# Antibody Fv mutations against a Bacillus group-specific protein

Target, group-specific protein from Bacillus: MKGEVINMPPKPPKPKGPQTLSTGILRRHSNVVFITVDVMNVDPNNVHSVAVQMFDWSSNLPVVIPLLTPSIQFVSPNQAVFFFSDSLPLNLRVYEVRIVHPGDEDVVINVSGISGNPIFDPKEVDTVLQHDLVKLKLE

Starting Fv: VH: QVQLVQSGAEVKKPGASVKVSCKAFGYTFGTSYIHWVRQAPGQGLEWVGWINTKSGNTNYAQKFQGRVTMTRDTSISTAYMELSRLRSDDTAVYYCARLPPISGVTNYFLYWGQGTMVTVSS VL: DIQMTQSPSSVSASVGDRVTIACRASQSFDNFLNWYQQRPGKAPQLLIYAASTLQSGVPSRFSGSGSGTDFTLTINSLQPEDFATYYCQQTAEMPFTFGGGTKLEIK

The predicted pose of the binder on its target:
């Protein structure tokens, strides 16, 4: 009887609704010039809300990184939306991406730092897949 | 200072169309969605739909699908809602509304237009 | 869709009274609930977000509480300008839905 031999304890019921996820502080690859957050909604029926903030932590305190895209976006069934930072200042060394995820497993979100050399090249060290994002309990 | 200013009241006959405008001031227009919410006299608030003012992508409540069209003109920072094949039960105040400041992440309607009364009568 | 049920639909009260307005959700969610005030002939105005956080400029006589399915708005020491209609709104999932409203009338 496969499958039943590898049982995890049931997770406690979670509250319905959005959850805040974070990359934690990432060290910027020198070639990264902007940050993207890529959102895929494979829910065939529902629109989902996703929000993003980005913070420059180089001064030990969080400073908002401006976005070129709305900080709150709505992703329709079977579609994607994309968040883009403005160009990163030269003195930005460390940053965080914070995501308000709708809490639905059909919405998948990845973070990428994008190089200007080579142009539009995602840098592996500035890439965070959704399963590596950390849930924050911000009350 | 963020402000949404809507077009004036409209009186229409059943079967006609109406187009309501919502001009945005005090922020970069493409950095927030515009939502439309209506309120029939003496009734509650009813969500009609949203438009992504940057991309032009829209989503409409099922009740309005096929009768509503939301557009925008980025050169004049203005969103539009057009409702066709009007019926007497479309008589309502139509509001445009916006989420919080550009960097905000919490879903609430912070900024509202003043409302546009649309009256549908024979 | 999550339905929001407000009660009572109307309430009569006097200046100085304490008033509590209830909002019940058809599905449980964390604190993704907003309260709006609407004065006659005006657009709604945000009072409270995240169930209990007062919007800037809102008097401290307003408070919100609750989580899960049961939420309340409380107005302590009612003032003449508080006679209005109050709406809750859930933002836990799209479409965001409003309660039916509670009209607060002067007694």

The site consists of target strands and loops around Pro70 to Phe74, flanked by Val47 to Gln53, Val100 and Lys16 to Pro18. Binder residues are marked HC (heavy chain) or LC (light chain); unmarked residues are the target's. Numbering is sequential along each chain. All structures and binding effects here are computed predictions, not measurements.

## 1. HC Gly30Thr + HC Ser32Tyr

With HC Gly30Thr + HC Ser32Tyr, predicted affinity is far higher, and both mutations are kept. These CDR-H1 positions only graze the Pro70 loop before and after, but the pose shifts. HC Thr31 gains a backbone-to-backbone hydrogen bond with Ser71, HC Asn52 bonds to Gln73, and HC Lys54 meets Pro70, while CDR-H3 gives up backbone hydrogen bonds to Ser71 and Gln53. The benefit probably comes from this reseating.

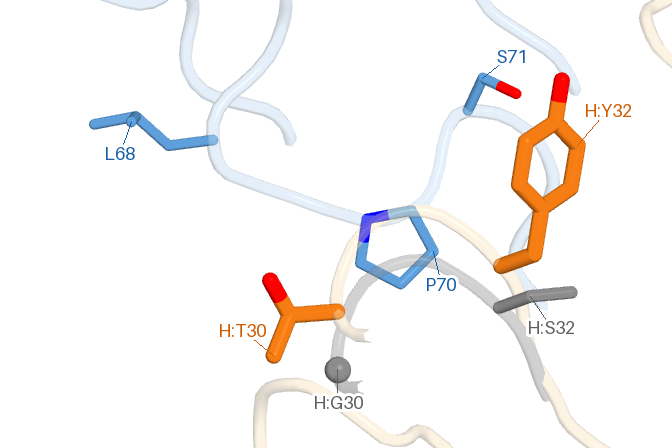
HC Gly30Thr + HC Ser32Tyr near Leu68, Pro70 and Ser71, with old side chains gray, new ones orange and target residues blue. In every panel, a dashed line is a polar contact in that particular model; the text goes by what most predictions agree on, which may be fewer bonds.

## 2. HC Thr30Tyr + HC Gly104Tyr

HC Thr30Tyr + HC Gly104Tyr gives far lower predicted affinity than the best design so far. HC Thr30 lightly touched Leu68 to Pro70, and HC Gly104 brushed Val100. The variant has no reliable pose, so crowding by the large rings is only a possible cause.

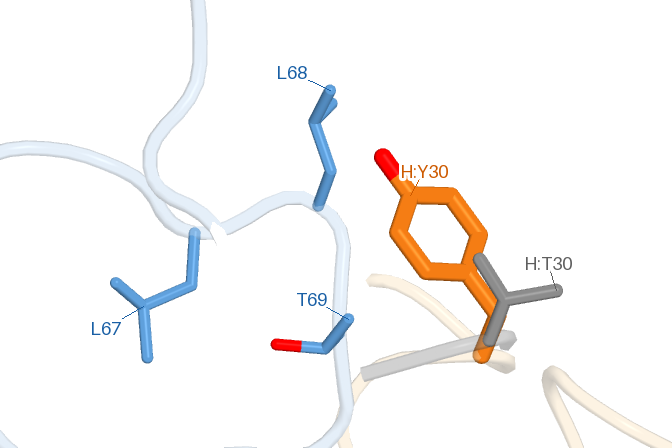
HC Thr30Tyr beside Leu67, Leu68 and Thr69.

## 3. HC Ile102Val + HC Asn107Pro

Predicted affinity is much lower with HC Ile102Val + HC Asn107Pro. In CDR-H3, isoleucine lay against Ala51, Val52, Gln53, Ser71 and Ile72; the shorter valine loses Val52, though it adds a backbone hydrogen bond to Gln53. Proline cannot reproduce the hydrogen bond from HC Asn107 to Ser49, and it restricts the backbone. Either mutation could be responsible.

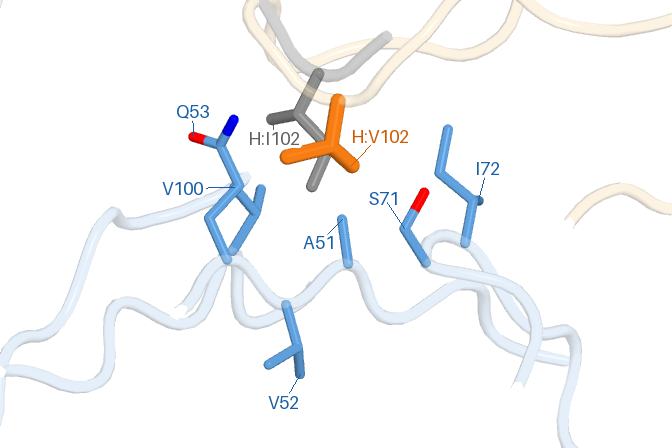
HC Ile102Val among Ala51, Val52, Gln53, Ser71 and Ile72.

## 4. HC Ile102His + HC Asn107Leu

The pair HC Ile102His + HC Asn107Leu sharply lowers predicted affinity, and the Fv cannot be placed with confidence. A polar ring may fit poorly where isoleucine nestled between Ala51 and Ile72, and leucine has no side-chain group that can bond to Ser49.

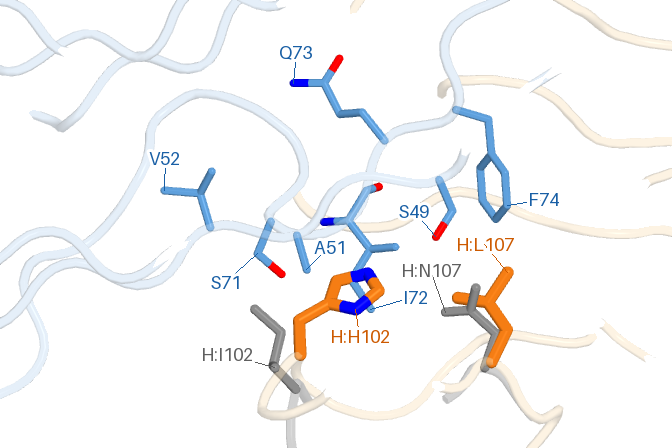
HC Ile102His + HC Asn107Leu overlaid on the earlier pose, with Ser49, Ala51, Val52 and Ile72.

## 5. HC Ile102Leu + LC Phe96Val

For HC Ile102Leu + LC Phe96Val, predicted affinity is far lower. Leucine stays hydrophobic but branches differently, while valine removes an aromatic partner of Phe74. Poorer shape matching at either place is plausible, but there is no dependable pose to confirm it.

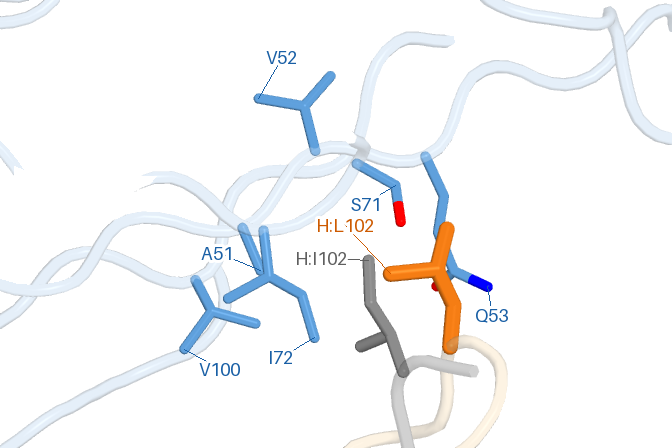
HC Ile102Leu superimposed on the earlier pose, near Ala51, Val52, Gln53 and Ile72.

## 6. HC Ser103Gly + HC Val105Pro

HC Ser103Gly + HC Val105Pro leaves predicted affinity much lower and the binding geometry uncertain. The serine had no stable target contact, whereas the valine rested on Pro18 and Val100. Glycine loosens a backbone and proline constrains it, so together they may reshape CDR-H3.

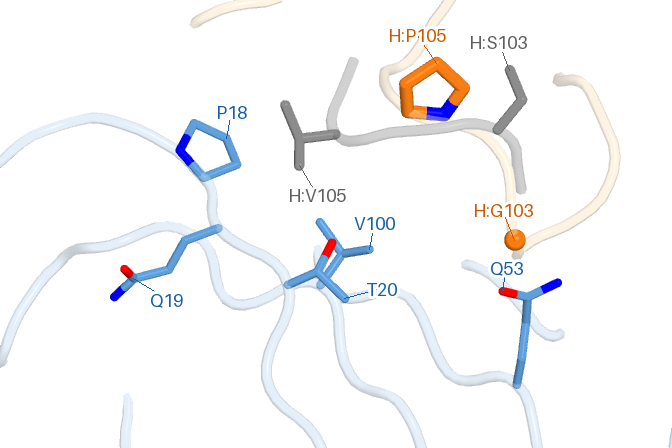
HC Ser103Gly + HC Val105Pro placed on the earlier pose, with Pro18, Gln19, Gln53 and Val100.

## 7. HC Lys54Gly + LC Met94Tyr

Combining HC Lys54Gly + LC Met94Tyr makes predicted affinity far lower. Glycine removes the side chain that lay along Thr69 and Pro70. Tyrosine puts a rigid ring where flexible methionine fitted against Val47 and Phe74. No trustworthy pose emerges, leaving lost packing and crowding both possible.

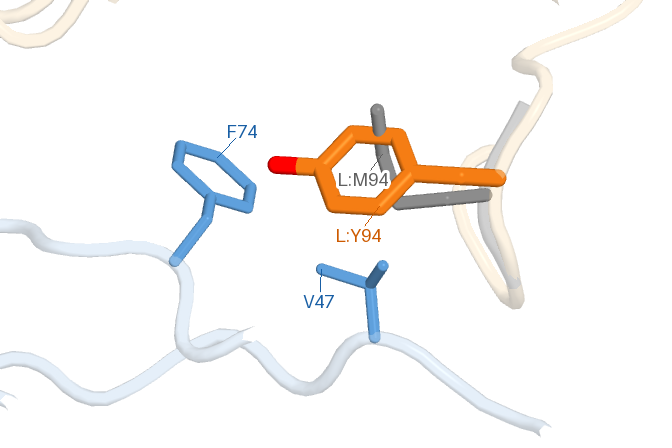
LC Met94Tyr overlaid on the earlier pose, beside Val47 and Phe74.

## 8. HC Lys54Tyr

Predicted affinity is higher with HC Lys54Tyr, which joins the round 1 mutations in the best design so far. This CDR-H2 tyrosine retains lysine's contacts with Thr69 and Pro70 and also reaches Leu68. Aromatic rings pack well against proline, so the likely advantage is a broad, flat face over this loop.

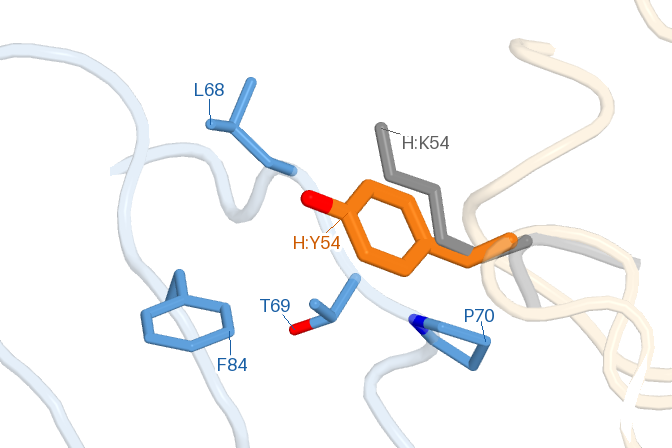
HC Lys54Tyr with Leu68, Thr69, Pro70 and Phe84.

## 9. HC Leu110Ala

HC Leu110Ala leaves predicted affinity about the same and is not kept. Neither side chain makes a lasting contact with the target, which probably explains why trimming this CDR-H3 position matters little.

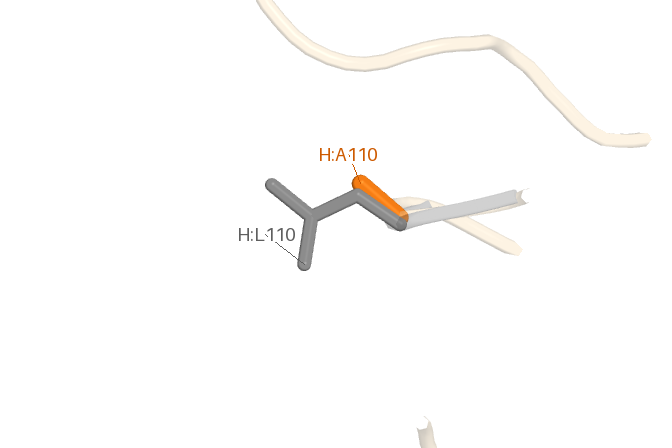
HC Leu110Ala, with no target residue close enough to draw.

## 10. HC Pro100Gly + LC Phe32Glu

HC Pro100Gly + LC Phe32Glu yields higher predicted affinity, and both are carried forward. In CDR-H3, glycine only skims Ile72, as proline did. In CDR-L1, phenylalanine's packing against Pro18 gives way to glutamate's faint contact with Gly17 and Pro18. These contacts do not explain the gain, and neither mutation can be credited alone.

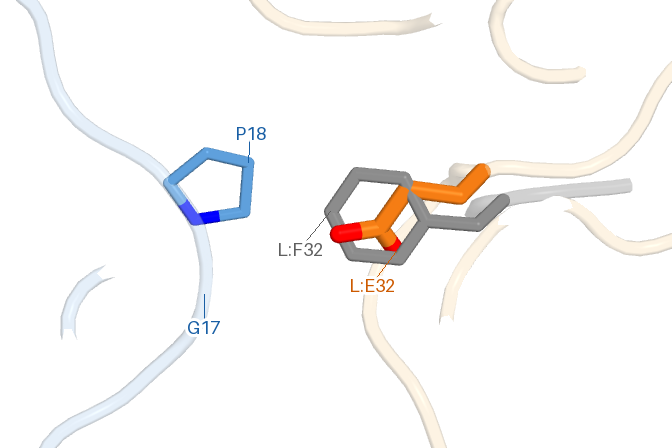
LC Phe32Glu next to Gly17 and Pro18.

## 11. HC Tyr54Leu + HC Ile102Asn

Against the new best design so far, HC Tyr54Leu + HC Ile102Asn has lower predicted affinity. Leucine holds Thr69 and Pro70 but misses Leu68. Asparagine keeps Ala51 and Gln53 while losing Val52, Ser71 and Ile72, suggesting that a polar amide suits this partly hydrophobic patch poorly. The hydrogen bond from HC Asn52 to Gln73 also disappears.

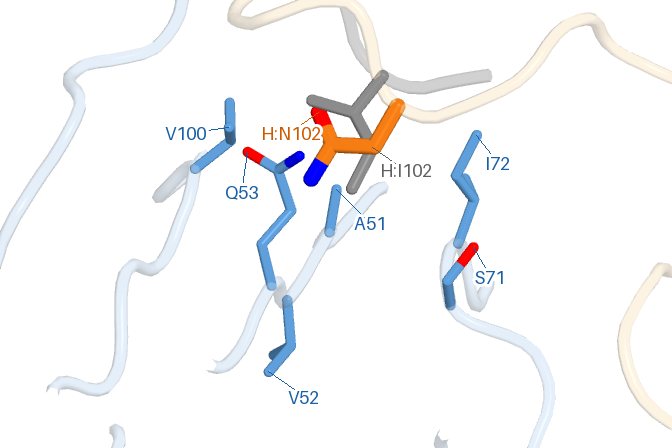
HC Ile102Asn among Ala51, Val52, Gln53, Ser71 and Ile72.

## 12. HC Asn52Asp + HC Asn59Gln

Predicted affinity is lower after HC Asn52Asp + HC Asn59Gln. Aspartate lacks asparagine's donor group, which may explain why the hydrogen bond to Gln73 is lost. HC Asn59 only brushed Val47 and Ser76, and glutamine brushes just Val47. Elsewhere, HC Ile102 stops packing against Ser71. The missing bond is a plausible cause, though it is not isolated.

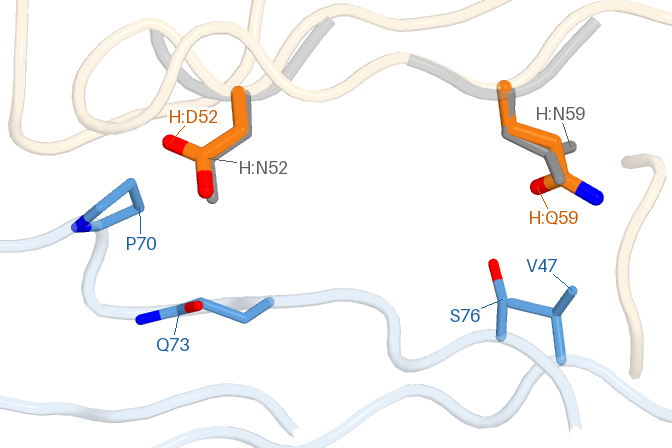
HC Asn52Asp + HC Asn59Gln with Val47, Pro70, Gln73 and Ser76.

## 13. HC His35Phe

With HC His35Phe, predicted affinity is essentially unchanged, so histidine stays. Both rings sit against Phe74, suggesting that this contact does not depend on histidine's polar nitrogens.

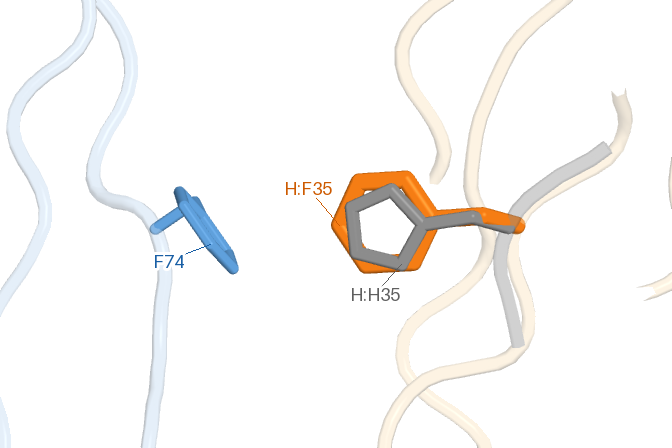
HC His35Phe beside Phe74.

## 14. HC Tyr33Thr

HC Tyr33Thr lowers predicted affinity. The CDR-H1 tyrosine spanned Pro70, Gln73 and Phe74 and formed a hydrogen bond to the Phe74 backbone. Threonine makes only glancing contact with Pro70 and Ile72. It also has a hydroxyl, but appears too short to supply either the bond or the packing.

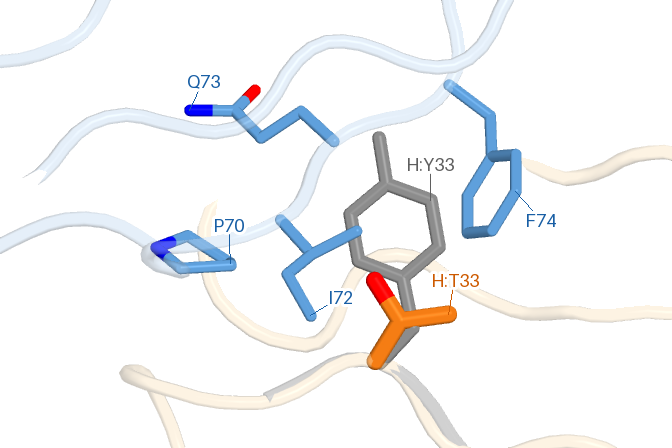
HC Tyr33Thr with Pro70, Ile72, Gln73 and Phe74.

## 15. HC Tyr54Trp

Predicted affinity holds roughly level with HC Tyr54Trp, and tyrosine is retained. Tryptophan covers Thr69 and Pro70 without tyrosine's contact to Leu68. An aromatic face on the loop therefore seems more important than reaching Leu68.

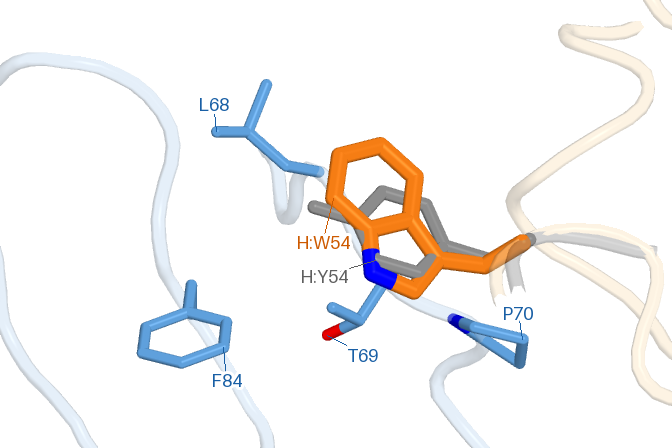
HC Tyr54Trp near Leu68, Thr69, Pro70 and Phe84.

## 16. HC Tyr33Leu + HC Leu99Asp

HC Tyr33Leu + HC Leu99Asp results in far lower predicted affinity, with no reliable pose. Leucine cannot make tyrosine's hydrogen bond to the Phe74 backbone. Aspartate brings a charge to where HC Leu99 met the hydrophobic Ile72 and Phe74, and burying it there would probably be costly.

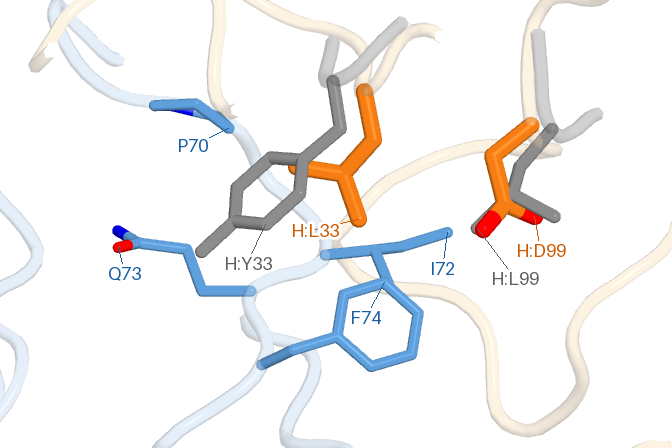
HC Tyr33Leu + HC Leu99Asp overlaid on the earlier pose, with Pro70, Ile72, Gln73 and Phe74.

## The final design

The best design overall comes from round 10 and carries HC Gly30Thr + HC Ser32Tyr + HC Lys54Tyr + HC Pro100Gly + LC Phe32Glu. Its predicted affinity is far higher than that of the starting Fv, and its interface is modelled with confidence.

Final Fv: VH: QVQLVQSGAEVKKPGASVKVSCKAFGYTFTTYYIHWVRQAPGQGLEWVGWINTYSGNTNYAQKFQGRVTMTRDTSISTAYMELSRLRSDDTAVYYCARLGPISGVTNYFLYWGQGTMVTVSS VL: DIQMTQSPSSVSASVGDRVTIACRASQSFDNELNWYQQRPGKAPQLLIYAASTLQSGVPSRFSGSGSGTDFTLTINSLQPEDFATYYCQQTAEMPFTFGGGTKLEIK

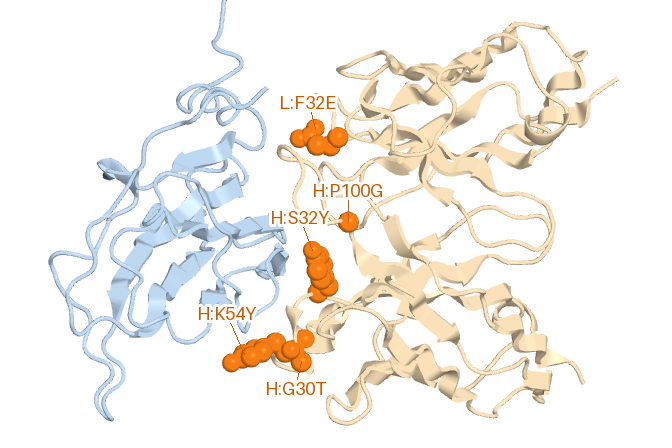
The final complex, with the target pale blue, the binder pale orange and side chains that differ from the start as orange spheres.

## What this target wants from a binder

The predictions favor a hydrophobic and aromatic surround for Phe74, supplied by HC Tyr33, HC His35, HC Trp50, HC Leu99, LC Met94 and LC Phe96. HC Tyr33 offers both a ring and a hydrogen bond, while phenylalanine can stand in for HC His35. Over Thr69 and Pro70, HC position 54 does best with an aromatic residue, either tyrosine or tryptophan.

The favored pose comes with HC Thr30 and HC Tyr32 together, and has hydrogen bonds from the HC Thr31 backbone to Ser71, HC Asn52 to Gln73, and HC Asn107 to Ser49. Branched hydrophobic side chains complete it: HC Ile102 between Ala51 and Ile72, and HC Val105 against Pro18, Gln19 and Val100. Support for the two asparagines and these two hydrophobic residues comes only from paired mutations, as does the preference for HC Gly100 with LC Glu32.

The predictions argue against shortening HC Tyr33. With less certainty about the individual causes, they also disfavor charge or smaller side chains beside Phe74, replacing HC Ile102 or the hydrogen-bonding asparagines, and adding proline or bulky rings to the contacting stretch of CDR-H3.